Side-chain changes in an antibody Fv against a BclA C-terminal domain

The target is a BclA C-terminal domain-containing protein from the Bacillus cereus group, possibly just one domain of it. The site is a patch of strands and adjoining loops, and the binder is an antibody Fv.

Target sequence: MNPATVQVADGNAVPLTFNSVINGTAISHTPGSTNITLAPNQTYYAFYEASSNLGFADQGTAILQLELNGSLLNGSQSEVNLSQTATNFPPDFTRLSLSSGAVFNTGAGTNTLTLVNASGHAIDVEGANINIIKLQ

Starting design: VH: EVQLVESGGGLVQPGGSLRLSCAASGFTFSSYWMSWVRQAPGKGLEWVSLIHRNSDRIYYADSVKGRFTISRDNSKNTLYLQMNSLRAEDTAVYYCAREEKGESNIGLDVWGQGTLVTVSS VL: DIQMTQSPSSLSASVGDRVTITCQASQDIGDFLNWYQQKPGKAPKLLIYDATTLQTGVPSRFSGSGSGTDFTFTISSLQPEDIATYYCQQDAFVPYTFGQGTKVEIK

Co-folded model of the target and the binder:
């Protein structure tokens, strides 16, 4: 098993085991956790990239999205799909890249950003990374 | 205390309708996915339906698709199952159950006590 | 839909015995396999999730193993209070599916 891959159930957040650089106090994250804490009443740009299998089924779709406090950030969803006559699953050689981003405002109180599997089924995610820039 | 309480079961004739309710307390209901799971007398467990925290995705077992409608009201901490066109094979104890989403996939960790639905002539 | 096949459908064992129940998925489900205990007249209770992880408050005599398609549930030393029906359940894909159950009794 590649130690950089993680199995993520539908609706669960992707652990961020490989972080980009985080500067300042407006953004905090414990490496290996799923949650990114953002300062209230700010504007951020976030974008992510990861690779994934298409689930454990013979055909599939993988969907990732950013959520702020459990709600979808509009425009942050990415989707890949491979439709084929299945003989083996998951495919030994096929991983597809997903990336997207959003500009968004945080509200008062707690602001938690997550990268979430929205595929409708479990997937295997590799190399997930997220970059966040506070916009003033 | 975390608690789920079903109500609304009863005796109904084939072709009839019932609406089940599941009242939640002791936790942040709007953060959980909710399922209905049923068990016919003397039989195993059968998952019936799932609704996401914001009602943005809803799924049904094929056996109930088109006849049952799951819904939730997060302001009232209540899950619902509208059952239409009931058949004898829908006779079961109906449970509501919660599922936490976040870091871990814990499964259905809290269940209600169940409410019996009997469909017979 | 993913079919979950449990073996055996029932068993009898003595207090202190090691009990093993198997569950087979009709396709690869990764580690997304849960085990539930249901006592007569009660709702199911989650014991194990993600194939191997004990739910909080579950005694350590219960354990789970396996990945992919073949899973095992073990009670290391059967106790009188363990009389129940045990179900496996996959949550890798919708519809969630349960095994048919294994009824465990004391001899």

Numbering runs sequentially along each chain. H: and L: mark the binder's heavy and light chains, and residues without a prefix belong to the target. All structures and binding effects here are computed, and none has been tested experimentally.

At the start, the heavy chain meets the Ala9 to Ala13 stretch, Thr34 and Ala118, while the light chain covers Gln7 to Ala9, Phe56, His121 and Ala122. Each variant is built on the current lead, initially the starting design, and compared with it.

The first variant is H:S104H/L:F32N, and its predicted effect is strongly negative. In the lead, H:Ser104 bonds to Asn12 through its backbone, and L:Phe32 lies against Gln7, Val8, Ala9, Phe56 and Ala122. The variant cannot be placed reliably. A small polar asparagine probably covers that largely nonpolar patch poorly, though the histidine may also contribute.

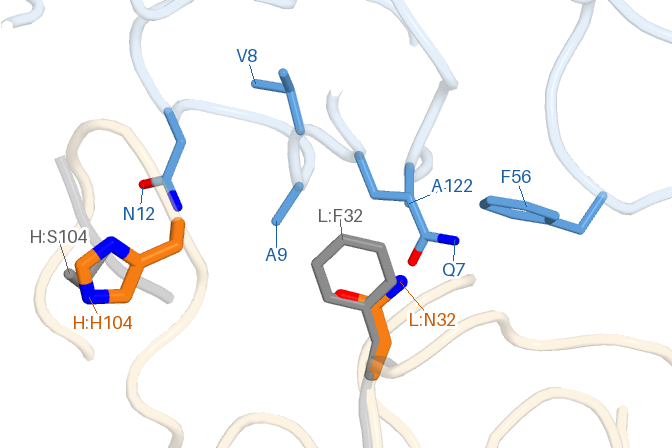
L:F32N and H:S104H laid onto the earlier pose near Gln7 to Ala9, Asn12 and Phe56, with old side chains gray, new ones orange and target residues blue. Each close-up shows one of several predicted models, with close polar atoms joined by dashes; some don't hold up in repeat predictions, and the text doesn't count them.

H:G102I/L:F93Y has a negative predicted effect. The backbone of H:Gly102 hydrogen-bonds to Asn12 and to the Ala13 backbone, while L:Phe93 rests on Phe56 and His121. A branched isoleucine could hinder that close main-chain approach, but with no dependable pose, neither change can be singled out.

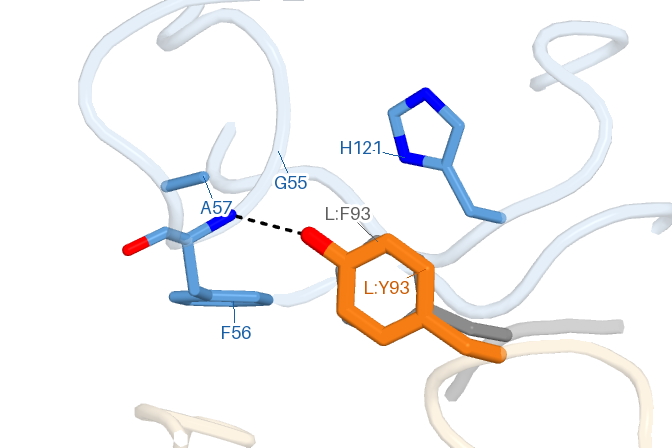
L:F93Y with Gly55, Phe56, Ala57 and His121.

For L:V94T, the predicted effect is neutral, and the lead stays. Valine and threonine are similar in shape and both only graze Gly120, so the added hydroxyl seems to have little to do.

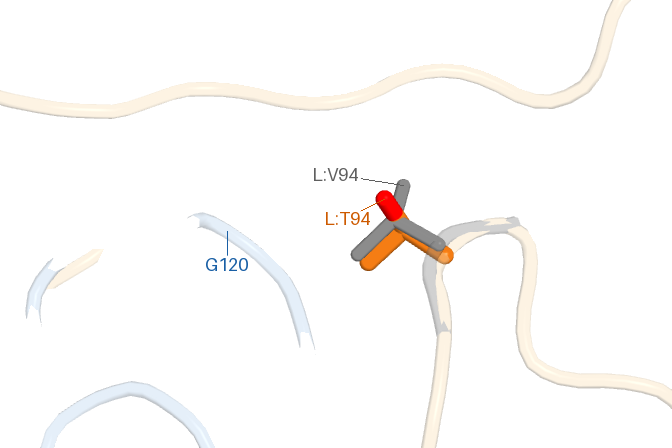
L:V94T with Gly120.

H:E103Q/L:G30L/L:F93D comes out strongly negative in the prediction. H:Glu103 sits against Thr34, L:Gly30 skims Gln7 and Phe56, and the variant has no convincing placement. Putting a carboxylate where L:Phe93 meets aromatic rings is a plausible cost, as is crowding by the leucine.

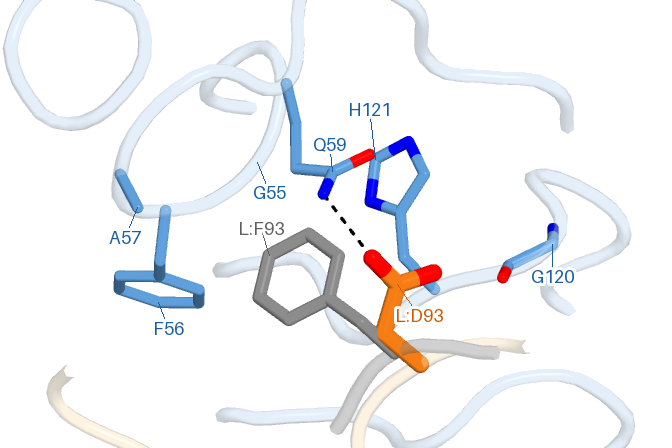
L:F93D with Gly55, Phe56, Gly120 and His121.

With H:R57L/L:F93A, the predicted effect is strongly negative. Leucine cannot supply the hydrogen bond from H:Arg57 to the Ala118 backbone, and alanine has no ring to offer Phe56 and His121. Weakening both sides of the interface may be why the pose becomes uncertain.

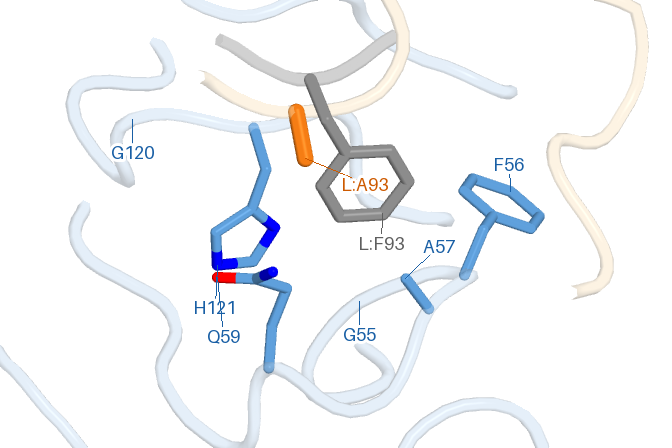
L:F93A with Gly55, Phe56, Gly120 and His121.

H:R53T/H:S104K gives a positive predicted effect and becomes the current lead. H:Arg53 only brushes Glu67 and Gly70, and threonine makes no lasting contact. H:Lys104 keeps the bond to Asn12, which uses its main chain. The contacts do not explain the gain.

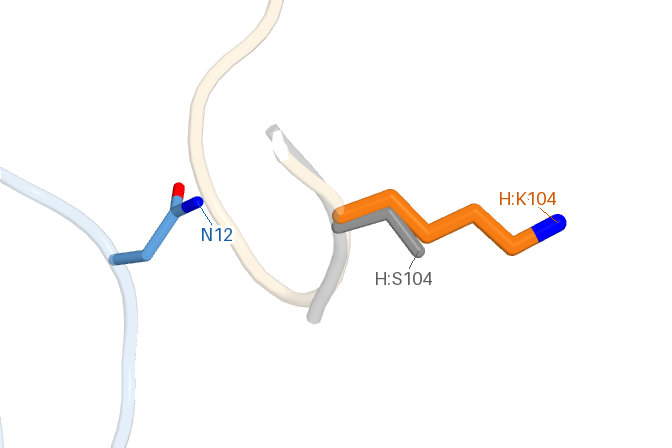
H:S104K with Asn12.

Next is H:G102K/H:N105G/L:F93Y, whose predicted effect is strongly negative. It adds bulk at the glycine bonded to Asn12 and Ala13, removes the side chain that meets Ala9, and alters the ring now touching Gly55, Phe56 and His121. Any of these could account for the lack of a reliable pose.

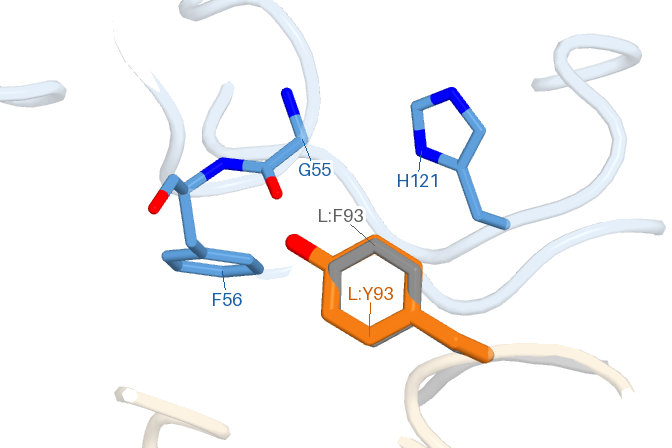
L:F93Y laid onto the earlier pose, with Gly55, Phe56 and His121.

The predicted effect of H:R57S/L:F93K is negative. H:Ser57 loses the bond to Ala118, presumably for lack of reach, and has no stable partner. L:Lys93 still lies along His121 but gives up Gly55 and Phe56. Both changes shed contacts, so either may be responsible.

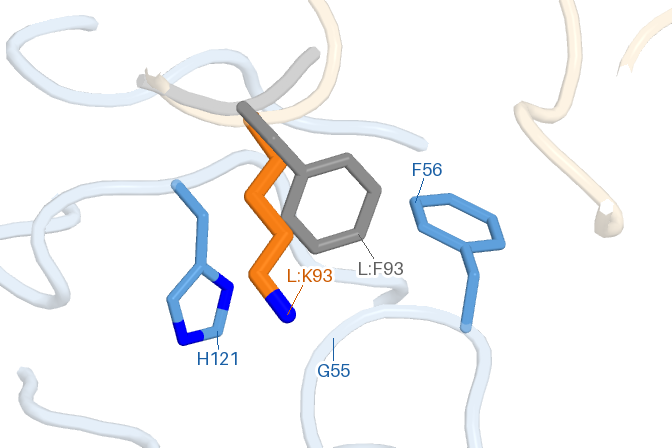
L:F93K with Gly55, Phe56 and His121.

H:N105L/L:D28V/L:F93L is predicted to have a strongly negative effect. The lead has H:Asn105 against Ala9, L:Asp28 against Phe56, and L:Phe93 over Gly55, Phe56 and His121. With all three aliphatic, no trustworthy pose emerges, suggesting that hydrophobicity alone does not satisfy this surface.

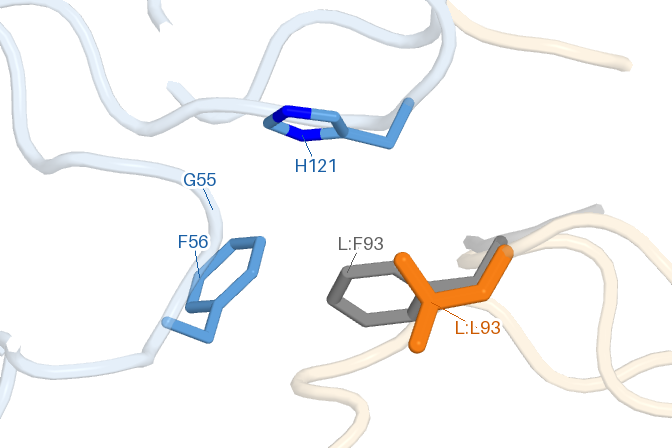
L:F93L laid onto the earlier pose, with Gly55, Phe56 and His121.

For H:G102R/L:V94N, the prediction is negative. H:Arg102 keeps the backbone bond to Asn12 but loses the one to Ala13, and the binder shifts. L:Asn94 gains a bond to the Gly120 backbone and H:Tyr59 one to Asp10. However, H:Lys101 lets go of the Asp10 backbone, H:Lys104 of Asn12 and H:Asn105 of Ala9. The new bonds apparently cannot make up for unseating CDR-H3, which seems to fit best with glycine at H:102.

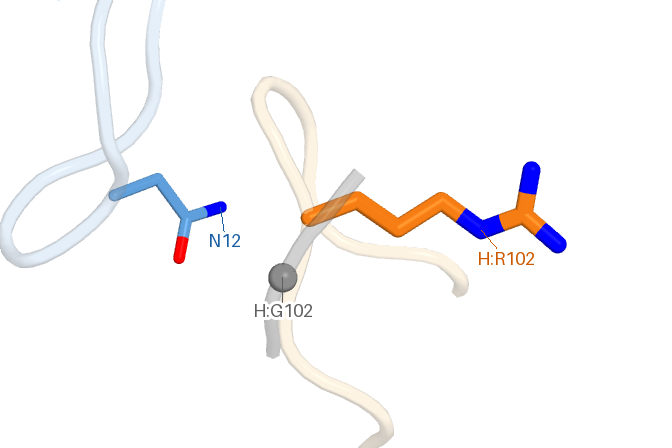
H:G102R with Asn12, the old binder laid onto the new pose.

L:I29K has a positive predicted effect and is carried forward. Isoleucine has no persistent target contact, whereas lysine lightly touches Gly55, Phe56, Ala57 and Ala122, although L:Phe32 loses Phe56. This gain belongs to a single change, perhaps because the long, flexible side chain can reach the neighboring loop.

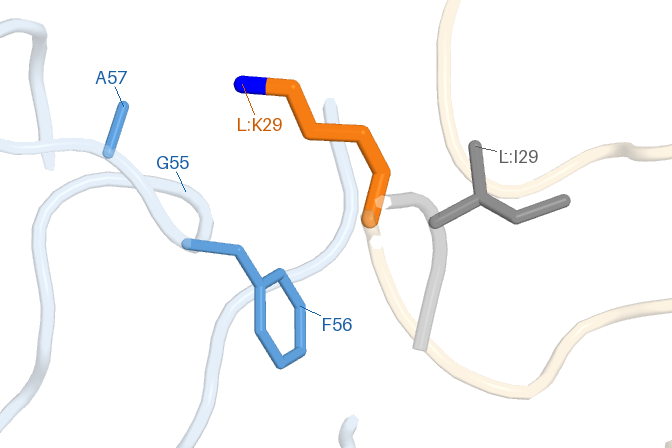
L:I29K with Gly55, Phe56 and Ala57.

H:T53R/L:F32Y has a strongly negative predicted effect. H:Thr53 is clear of the target, L:Phe32 lies on Gln7, Val8, Ala9 and Ala122, and the variant finds no reliable pose. The starting design accommodates arginine at H:53, so tyrosine is the likelier cause, possibly because this patch has no place for its hydroxyl.

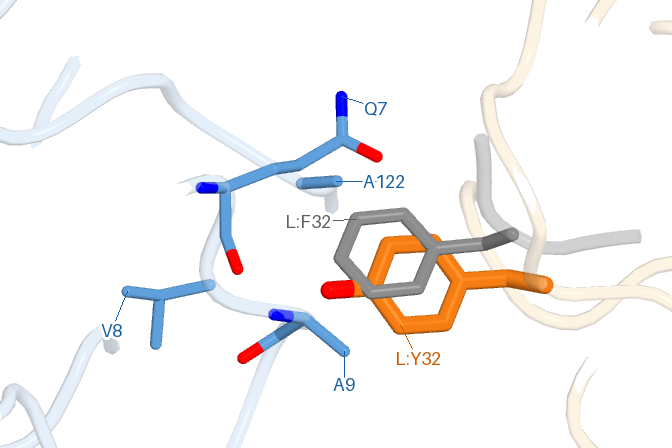
L:F32Y with Gln7, Val8, Ala9 and Ala122.

With L:D28E/L:F93R, the predicted effect is positive, and both changes enter the lead. The longer L:Glu28 rests against Phe56, which aspartate by now only grazes. L:Arg93 keeps the His121 contact and replaces phenylalanine's packing against Gly55 with a hydrogen bond to its backbone, while L:Phe32 regains Phe56. Arginine's flat, hydrogen-donating guanidinium may combine ring-like packing with a bond that lysine does not make here, though its share of the gain is not isolated.

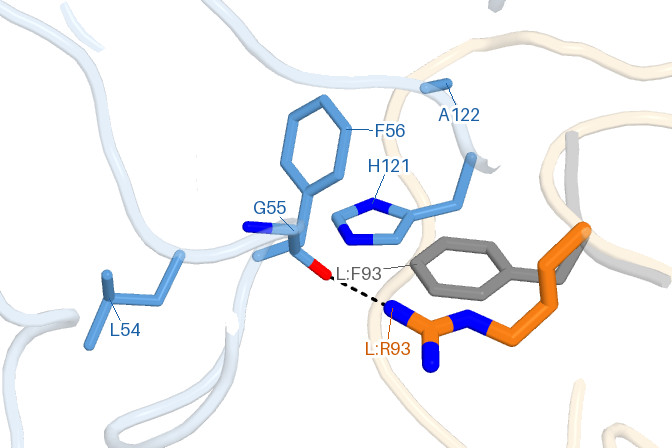
L:F93R with Gly55, Phe56, His121 and Ala122.

H:E100Y/L:G30F yields a negative predicted effect. H:Tyr100 only skims Asn12, as glutamate does. L:Phe30 keeps glycine's faint contact with Gln7 but not with Phe56, and L:Phe32 loses Phe56 too. The added rings bring no new packing and may disturb CDR-L1.

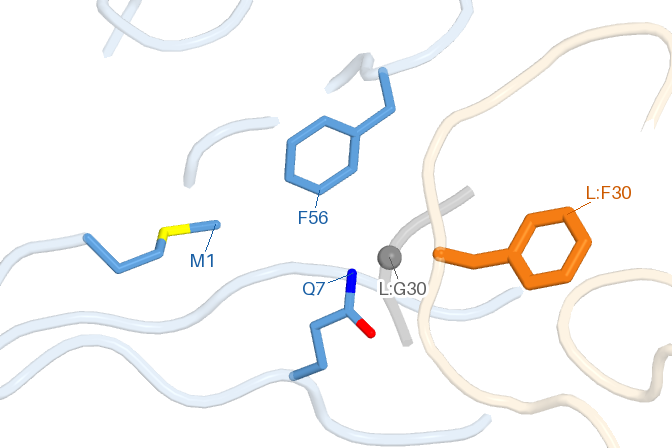
L:G30F with Met1, Gln7 and Phe56.

The prediction for H:H52S/H:E103D/L:V94T is positive, making it the current lead. H:Ser52 drops histidine's slight contact with Asp10, H:Asp103 stays against Thr34, and L:94 is off the target before and after. The notable difference is at the unchanged H:Asn105, which now hydrogen-bonds to Asn12 and the backbones of Gln7 and Ala9. Since L:V94T alone was neutral earlier, the heavy-chain changes are the likelier source, perhaps by letting CDR-H3 settle.

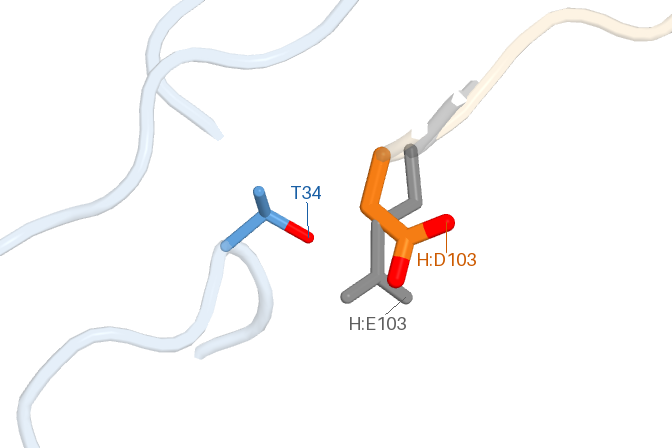
H:E103D with Thr34.

H:Y59K/H:E100I/L:E28D is strongly negative in its predicted effect. H:Lys59 loses tyrosine's light contacts with Asp10 and Gly120, while H:Ile100 and L:Asp28 remain marginal at Asn12 and Phe56. More tellingly, H:Asn105 loses its bonds to Gln7, Ala9 and Asn12. Residues at the fringe may thus help position those at the center.

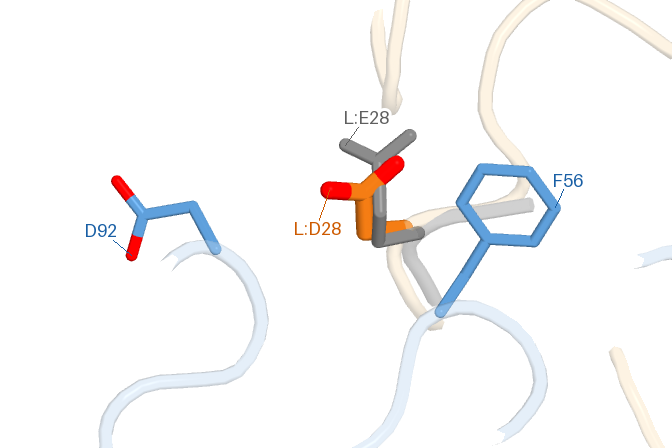
L:E28D with the target's Phe56 and Asp92.

The best design overall carries H:H52S/H:R53T/H:E103D/H:S104K and L:D28E/L:I29K/L:F93R/L:V94T. Its predicted binding is far better than the starting design's, and its interface is modeled with confidence.

Final design: VH: EVQLVESGGGLVQPGGSLRLSCAASGFTFSSYWMSWVRQAPGKGLEWVSLISTNSDRIYYADSVKGRFTISRDNSKNTLYLQMNSLRAEDTAVYYCAREEKGDKNIGLDVWGQGTLVTVSS VL: DIQMTQSPSSLSASVGDRVTITCQASQEKGDFLNWYQQKPGKAPKLLIYDATTLQTGVPSRFSGSGSGTDFTFTISSLQPEDIATYYCQQDARTPYTFGQGTKVEIK

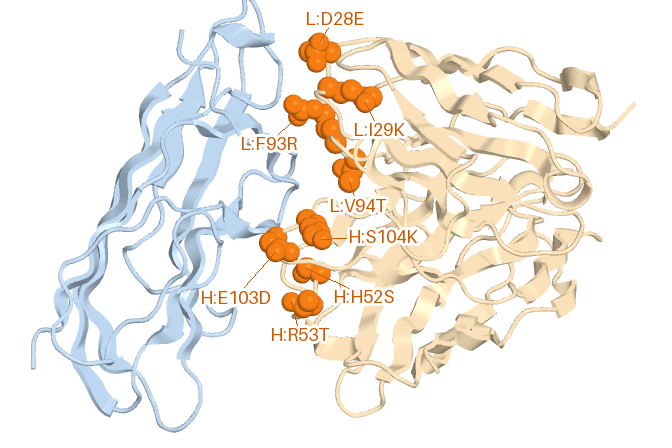
The whole final complex, with the target pale blue, the binder pale orange and side chains that differ from the start as orange spheres.

The predictions favor a binder that hydrogen-bonds extensively to this target's backbone. In CDR-H3, that means H:Lys101 bonding to Asp10, glycine at H:102 lying close to Asn12 and Ala13, and the amide of H:Asn105 engaging Gln7, Ala9 and Asn12. H:104 contributes through its main chain and accepts serine or lysine, while the short H:Asp103 fits against Thr34. Alongside, H:Trp33 covers Asp10 and Gly11, and H:57 favors arginine, which in the final model both bonds to the Ala118 backbone and forms a salt bridge with Asp10.

In the light chain, the models favor phenylalanine at L:32 over the Gln7 to Ala9, Phe56 and Ala122 patch, flanked by main-chain bonds from L:Asp31 to Gln7 and L:Ala92 to Ala122. Long, charged side chains suit the loop around Phe56, with glutamate at L:28, lysine at L:29 and arginine at L:93. The predictions argue against replacing H:Gly102 or L:Gly30 with bulky residues, adding polarity at L:32, shortening H:Arg57, or disturbing H:Asn105 directly or through H:Tyr59 and H:Glu100, though each of these cautions rests on changes made in combination.